# Side-chain changes in a minibinder for 3-dehydroquinate dehydratase

The starting design is a 70-residue minibinder that lays a strand and a helix against its target, 3-dehydroquinate dehydratase. All structures here are predicted, and every binding outcome is inferred from them rather than measured.

Target sequence: MSNSSPSASASKTTVADATGSETDNLQTRKILLINGANLNLLGKREPEIYGHTTLTDIEKHLTIRAAKHGIELICIQSNHEGQLVDAIQHHGLLADAVSQVDAIIINPAAFTHTSVAIRDALLATQKPFIEVHLSNVHAREPFRQHSYLSDVAVGVICGLGHLGYQMALDYWLVNSYHIDLDNDS

Starting design: SETEVPVDPSGLPFVVEYDREQRGDRVIFYVWVKKAGRLIAIRREADITLEAELLEEVLNRLFEIITAPN

Predicted structure:
């Protein structure tokens, strides 16, 4: 059963170094990646702000990186708020224990500033999540400065472009078990 | 350069904000990291031909900060 309180500190019960494999520390096996509205257009709009990397490129890279560490990455993108709520509920709470994700990475896009529903879904799962934004949302527009998610997130990463997703994934990989970063080619 | 200033330690999440600026053949990275009630400001600058190396150094430092024990 995935721990209902998975966090960086919860992974301390057994810690394997990066040179040894420890099967008794399998608490993080699945991570959910959620992308909100319009992120299916990455690589085609505003490349000066978001770059030329597509969402498919990001998902493929992250999936491969997670798999190298025995982690399954589940990727969901939707322009529809309710579909994101349903995916969060299903993968974070309603699926059986072996199917549930242990942690979440979310780029909520415009839902950052509007969605109590996504906030409440995330809270209901009790799964830790990291909020990612491709650009620095605080510097662009006043109405984009407020986030419904940031105060309950484990972390917020803004402005690193697609590398923000990788940093978020790596955060989950390290806090699940020790990873020797020199061996992460 | 790197500076640290105190902020409210109310148990807020870590926050990373990153900006890149290019001025001619120079690249400048600005980073703010809020962690465990502290704010760390980082500014790094190099010739654009060294941008990849500079970015890797900055990302490694950011990762060290956000994963460090509180």
């Amino acid at each position: 059963m995935s721990n209902s309180s998975p966090s960086a500190s919860a992974s301390k019960t057994t810690v394997a170094d990066a040179t040894g494999s420890e099967t008794d520390n399998l608490q993080t096996r699945k991570i959910l990646l959620i992308n909100g509205a319009n992120l299916n257009l990455l690589g085609k709009r505003e490349p000066e702000i978001y770059g030329h990397t597509t969402l498919t490129d990001i998902e493929k890279h992250l999936t491969i990186r997670a798999a190298k560490h025995g982690i399954e990455l589940i990727c969901i993108q939707s322009n529809h708020e309710g579909q994101l709520v349903d995916a969060i509920q299903h993968h974070g709470l309603l699926a059986d224990a072996v199917s549930q994700v242990d942690a979440i990475i979310i780029n909520p896009a415009a839902f950052t500033h509007t969605s109590v529903a996504i906030r409440d879904a995330l809270l209901a799962t009790q799964k830790p999540f990291i909020e990612v934004h491709l650009s620095n949302v605080h510097a662009r527009e006043p109405f984009r400065q407020h986030s419904y998610l940031s105060d309950v997130a484990v972390g917020v990463i803004c402005g690193l472009g697609h590398l923000g997703y990788q940093m978020a994934l790596d955060y989950w990989l390290v806090n699940s078990y020790h990873i020797d970063l020199d061996n992460d080619s | 350069s790197e500076t640290e200033v105190p902020v409210d330690p109310s148990g807020l999440p870590f926050v990373v904000e990153y900006d890149r600026e290019q001025r001619g053949d120079r690249v400048i990275f600005y980073v703010w990291v809020k962690k465990a009630g502290r704010l760390i400001a980082i500014r790094r600058e190099a010739d654009i031909t060294l941008e990849a190396e500079l970015l890797e150094e900055v990302l490694n430092r950011l990762f060290e900060i956000i994963t460090a024990p509180n």

The binder's second strand pairs with a target strand, using backbone hydrogen bonds from F14, V16 and Y18 to target V154, V156 and C158. Binder F14 also nestles among target I130, V154, G155, I157 and Y171. On the binder's first helix, L59, L62, F63, I66 and T67 cover a largely hydrophobic surface around target M167 and Y171.

Each mutant is built on, and compared with, the best design so far, called the working design.

## F63I

F63I is predicted to bind the target far more loosely. In the binder helix, F63 lies against target D170, Y171 and V174, whereas the isoleucine mutant cannot be placed reliably. Both residues are hydrophobic, so the site probably depends on the reach and flat face of the ring.

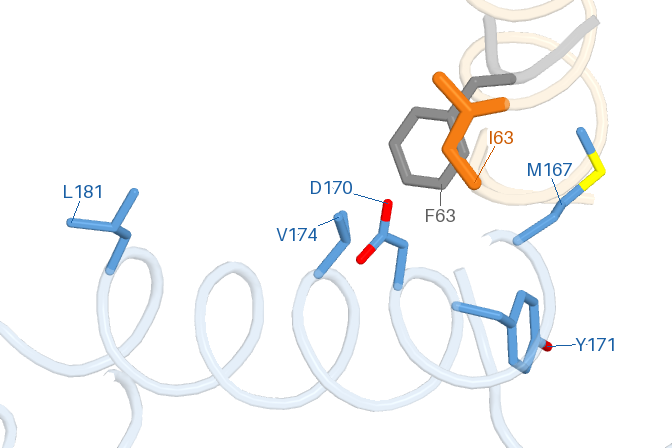
F63I beside target M167, D170, Y171 and V174, with the old side chain gray, the new one orange and target residues blue. Dashes in these pictures mark polar contacts in a single prediction; the text follows the consensus of the predictions, so the two can differ.

## P13L+Y18I

Predicted affinity declines with P13L+Y18I. In the binder loop, L13 loses proline's contact with target A153 and adds a backbone hydrogen bond to target V154. On the strand, I18 keeps tyrosine's contacts with target C158, G159 and L160. The binder shifts, bringing its L12 against target G155. These contacts do not explain the decline, and neither mutation can be blamed alone.

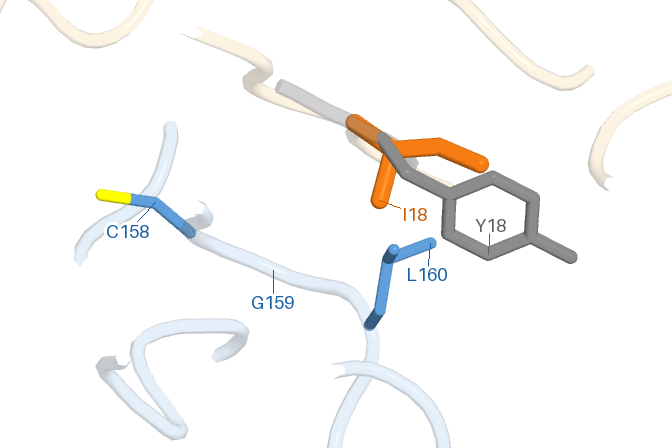
Y18I with target C158, G159 and L160.

## E17D

Mutant E17D has greatly diminished binding in the model. Binder E17, on the pairing strand, only grazes target C158, yet shortening it leaves no dependable bound arrangement. Lost contact hardly accounts for this. One possibility is that aspartate, a poor strand former, unsettles the paired backbone.

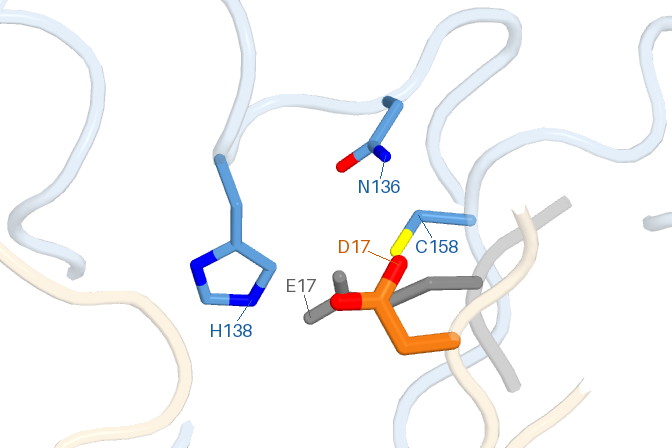
E17D near target N136, H138 and C158.

## V16F+L59V

With V16F+L59V, the binder is expected to hold the target much less firmly. Its V16 pairs with target V156 and C158 and touches I157, while its helix residue L59 meets target L160 and M167. The mutant has no convincing placement. Crowding by phenylalanine, lost reach with valine, or both could be responsible.

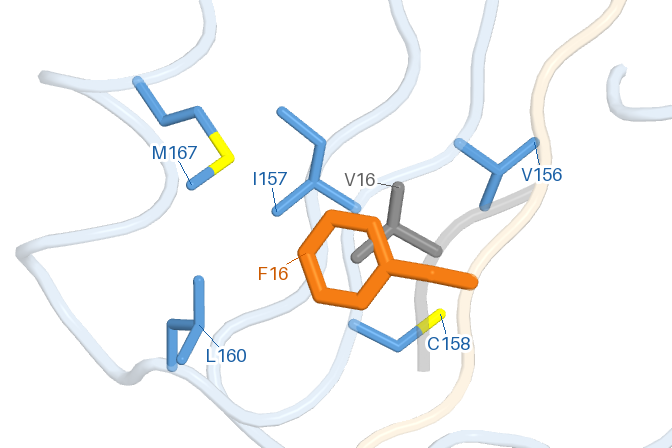
V16F among target V156, I157, C158, L160 and M167.

## V16H

V16H gives far looser predicted binding. Valine fits against target I157 in the middle of the paired strand, but with histidine the model cannot settle on a complex. A larger, polar ring is probably hard to bury here without disturbing the backbone hydrogen bonds.

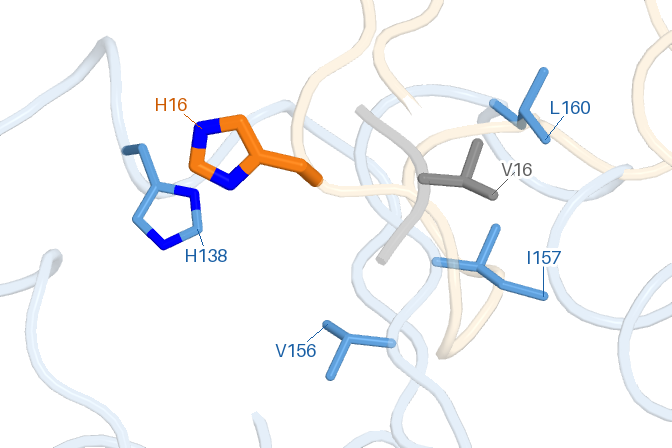
V16H laid onto the earlier design's pose, near target H138, V156, I157 and L160.

## L59Y

For L59Y, computed affinity improves on the working design. Leucine touches target L160 and M167. Tyrosine instead lies against target Q166 and M167, hydrogen bonding to D170 and the M167 backbone, and binder L55 gains contact with target L163. A ring tipped with a hydroxyl seems to suit this partly polar stretch of target helix. L59Y is carried forward.

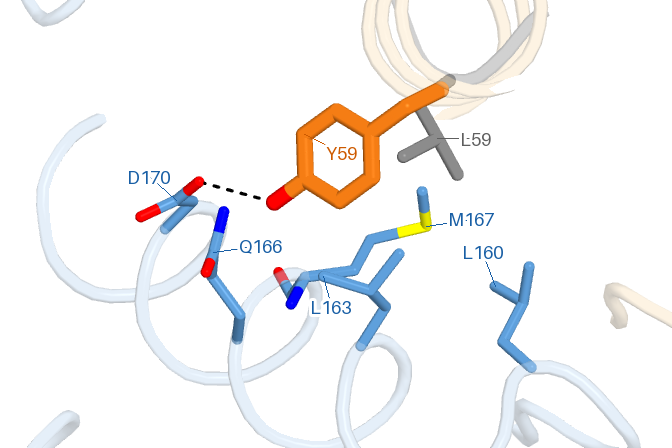
L59Y with target L160, L163, Q166, M167 and D170.

## Y59T

Mutant Y59T shows diminished binding in the prediction. Threonine only brushes target L160, L163 and M167, tyrosine's hydrogen bonds disappear, and the binder moves. A hydroxyl evidently needs a long enough side chain to deliver it to the target helix. Y59 stays.

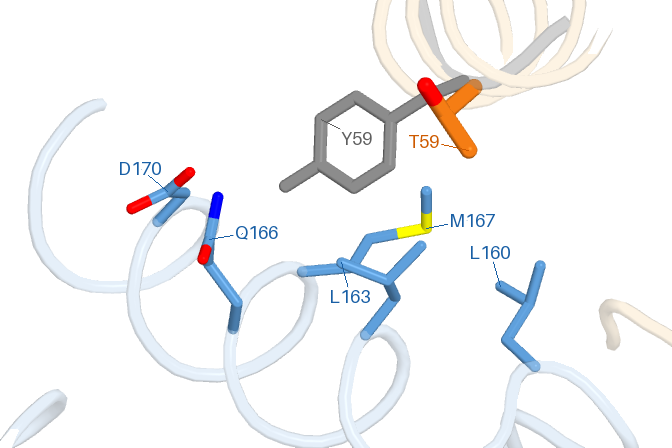
Y59T beside target L160, L163, Q166, M167 and D170.

## V16L

With V16L, the modelled hold on the target is much less firm. Leucine keeps the backbone bonds to target V156 and C158 and touches L160 as well as I157. The binder repositions, and its F63 reaches target M167. The added contacts do not explain the loss, though the movement suggests that this site prefers compact, strand-favoring valine.

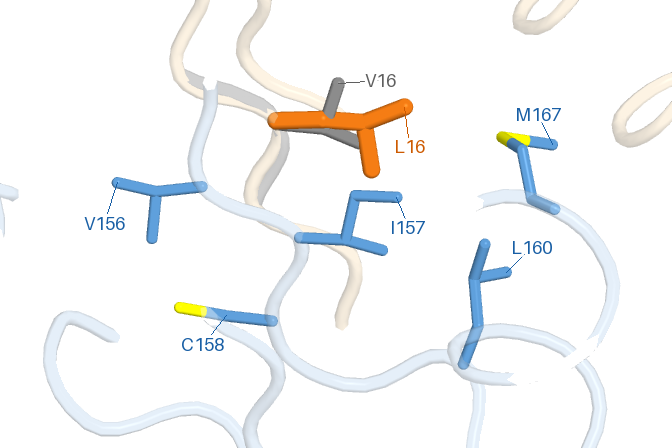
V16L among target V156, I157, C158, L160 and M167.

## Y18M

Y18M is predicted to bind more tightly. Methionine preserves the strand's backbone bond to target C158 and its packing against L160, while the contact with target G159 drops away. No new contact accounts for the gain, but a flexible, nonpolar chain may fit this target loop better than a rigid ring. Y18M joins L59Y in the working design.

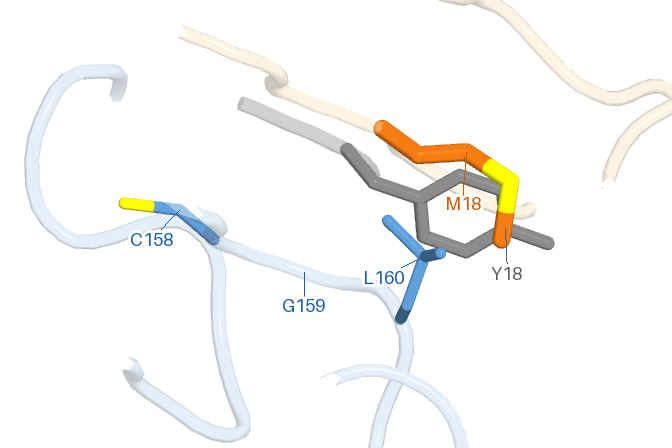
Y18M beside target C158, G159 and L160.

## S10K

Computed affinity for S10K shows little departure from the working design. Neither serine nor lysine at this binder loop position makes lasting contact with the target, although the binder's placement changes. The added charge probably stays in solvent. S10 is retained.

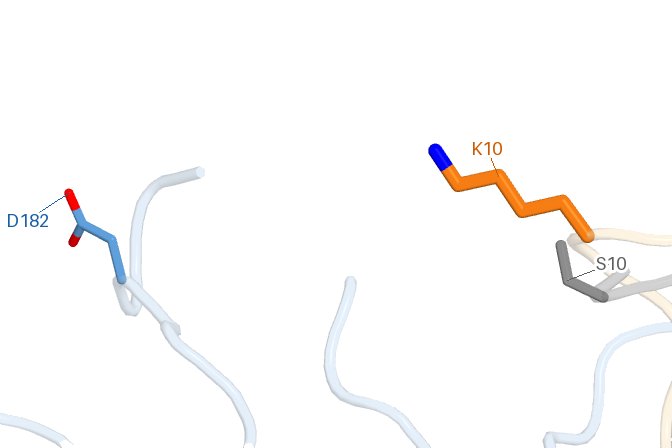
S10K with target D182.

## E17K+I66K

In mutant E17K+I66K, predicted binding is sharply diminished. In the working design, strand residue E17 now hydrogen bonds to target H138, and helix residue I66 rests on target M167 and Y171. The double mutant yields no trustworthy complex. Burying a charge at position 66 is a plausible cost, but its effect cannot be separated from the charge reversal at 17.

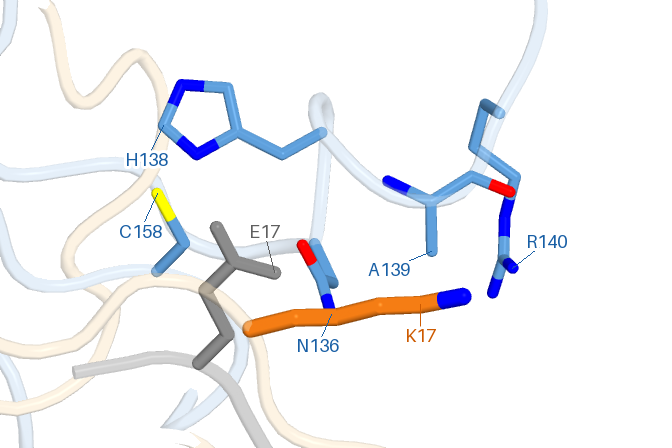
E17K laid onto the earlier design's pose, near target N136, H138, R140 and C158.

## F14K+M18S

With F14K+M18S, the binder is modelled as holding far less firmly. Its F14 normally fills the hollow lined by target I130, V154, I157 and Y171, and its M18 covers target L160. No reliable docking remains. Both ends of the paired segment lose hydrophobic side chains, and either loss might be enough.

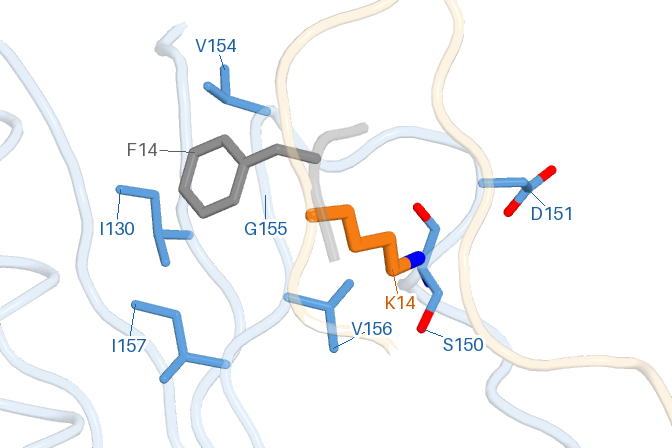
F14K laid onto the earlier design's pose, among target I130, V154, G155 and I157.

## L62R

L62R is expected to bind much more loosely. Leucine on the binder helix presses against target M167, and with arginine the binder's position becomes uncertain. A long, charged side chain is probably a poor partner for this nonpolar patch.

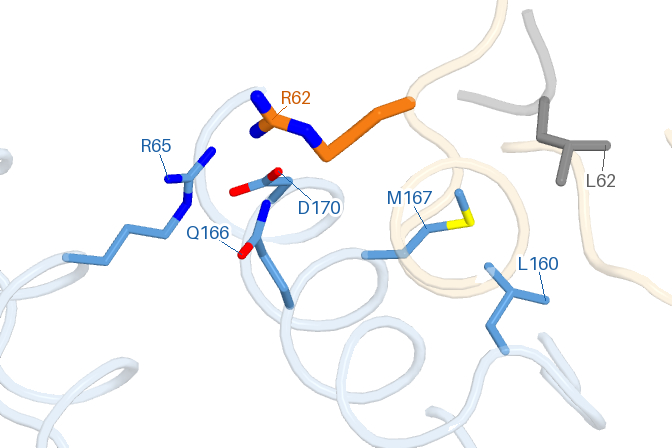
L62R laid onto the earlier design's pose, near target L160, Q166, M167 and D170.

## E17T

Predicted affinity is about unchanged by E17T. Threonine gives up the hydrogen bond to target H138 and leans on target C158, while binder D19 gains a hydrogen bond to target N136. These changes may offset one another, and threonine, unlike aspartate, sits comfortably in strands. The working design keeps E17.

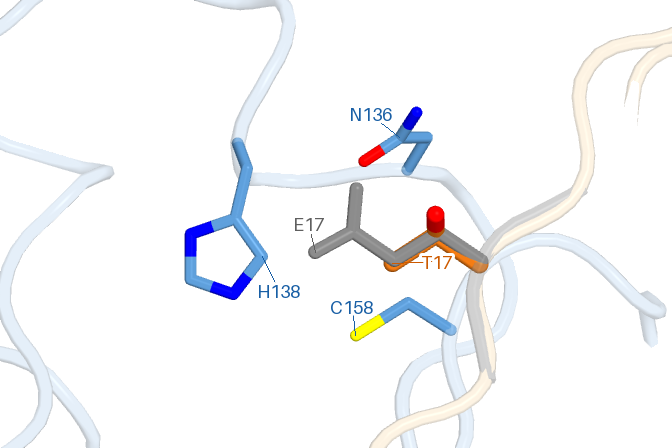
E17T with target N136, H138 and C158.

## V16Y

Mutant V16Y has severely diminished computed binding. Where valine pairs with the target strand and contacts its I157, tyrosine gives no credible bound structure. Together with the histidine and leucine mutants, this suggests there is little room beyond what valine fills.

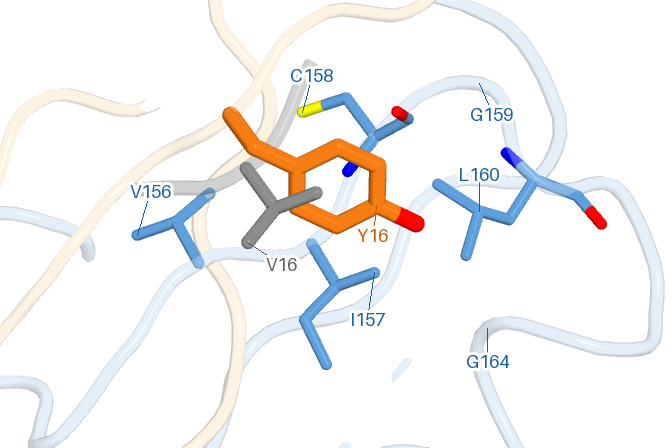
V16Y laid onto the earlier design's pose, near target V156, I157, C158 and L160.

## L12P+L62I

With L12P+L62I, the binder is predicted to hold the target more firmly. In its loop, L12 scarcely reaches target V154, whereas P12 settles against target S150. In its helix, I62 keeps leucine's contact with target M167. The binder shifts, and its D19 hydrogen bonds to target N136. Proline may stiffen the loop usefully, but neither mutation is tested alone. Both are carried forward.

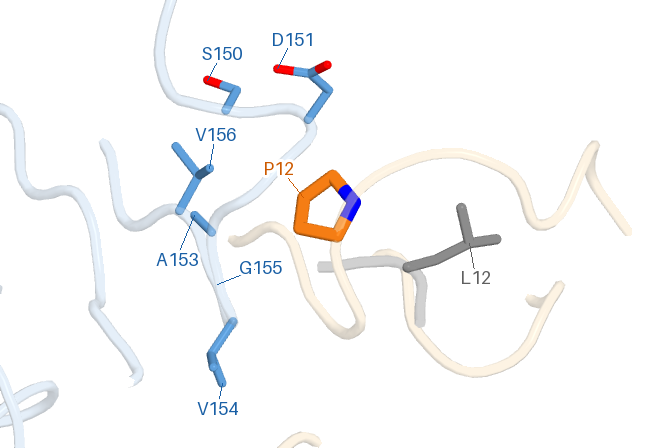
L12P beside target S150, D151, A153 and V154.

## D19E

D19E binds much like the working design in the model. Either acid on the binder strand hydrogen bonds to target N136, so this site appears to tolerate the extra length without profiting from it. D19 stays.

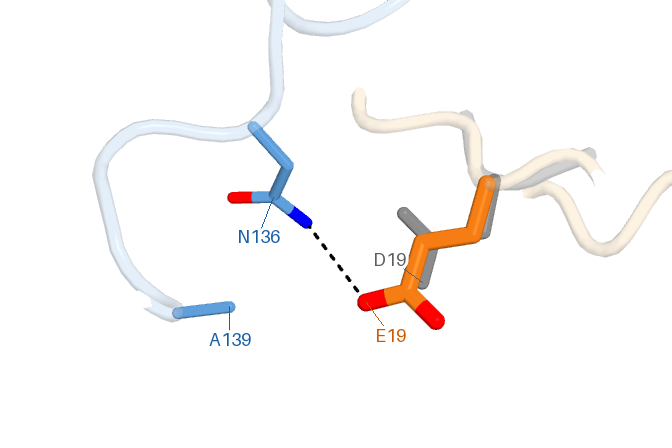
D19E near target N136 and A139.

## D19E+L55H

Expected affinity for D19E+L55H stays about level with the working design. Binder E19 now only skims target N136, while H55 in the helix touches target L163 as leucine does. Both positions seem permissive, although opposing effects could cancel. Neither mutation is kept.

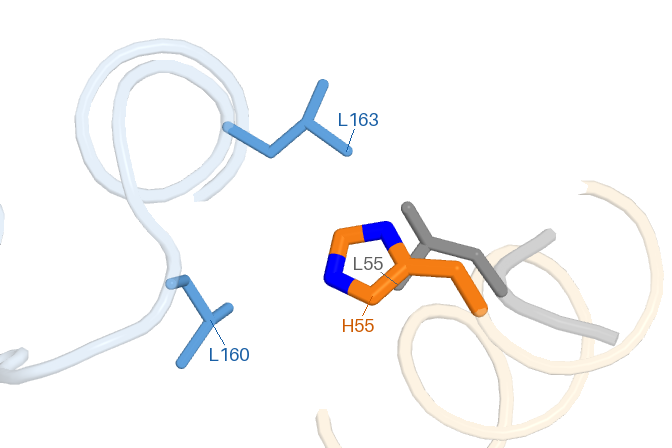
L55H with target L160 and L163.

## The final design

The best design is L12P+Y18M+L59Y+L62I. It is predicted to bind far better than the start, and its interface is modelled with confidence.

Final sequence: SETEVPVDPSGPPFVVEMDREQRGDRVIFYVWVKKAGRLIAIRREADITLEAELLEEVYNRIFEIITAPN

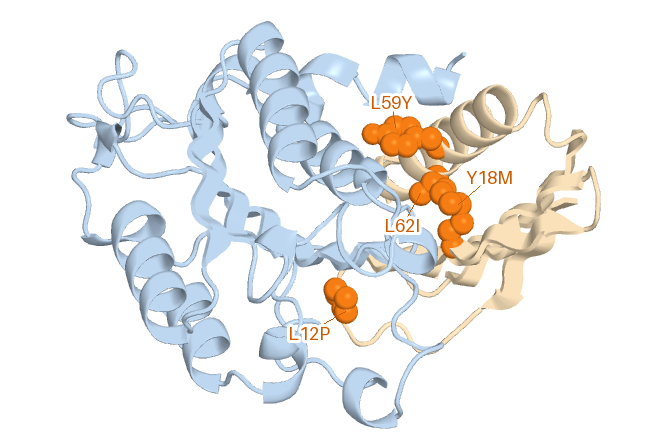
The whole final complex, with the target pale blue, the binder pale orange and side chains that differ from the start as orange spheres.

## What this target wants from a binder

The predictions favor a binder strand whose backbone pairs with target V154, V156 and C158. Along it, the preferred arrangement has aromatic F14 in the hydrophobic hollow, compact V16 against target I157, and flexible, nonpolar M18 against target L160. Binder position 17 accepts glutamate or threonine.

On the binder helix, they favor Y59, which combines packing with hydrogen bonds around target Q166, M167 and D170. Hydrophobic residues at binder positions 62 and 66 and a ring at 63 cover target M167 and Y171. Binder P12 and I62 are favored as a pair, while positions 10, 19 and 55 tolerate the changes tried.

The predictions disfavor larger side chains at binder position 16, aspartate at 17, threonine at 59, arginine at 62 and isoleucine at 63. Lysine at 14 or 66 also looks best avoided, though that evidence comes only from double mutants.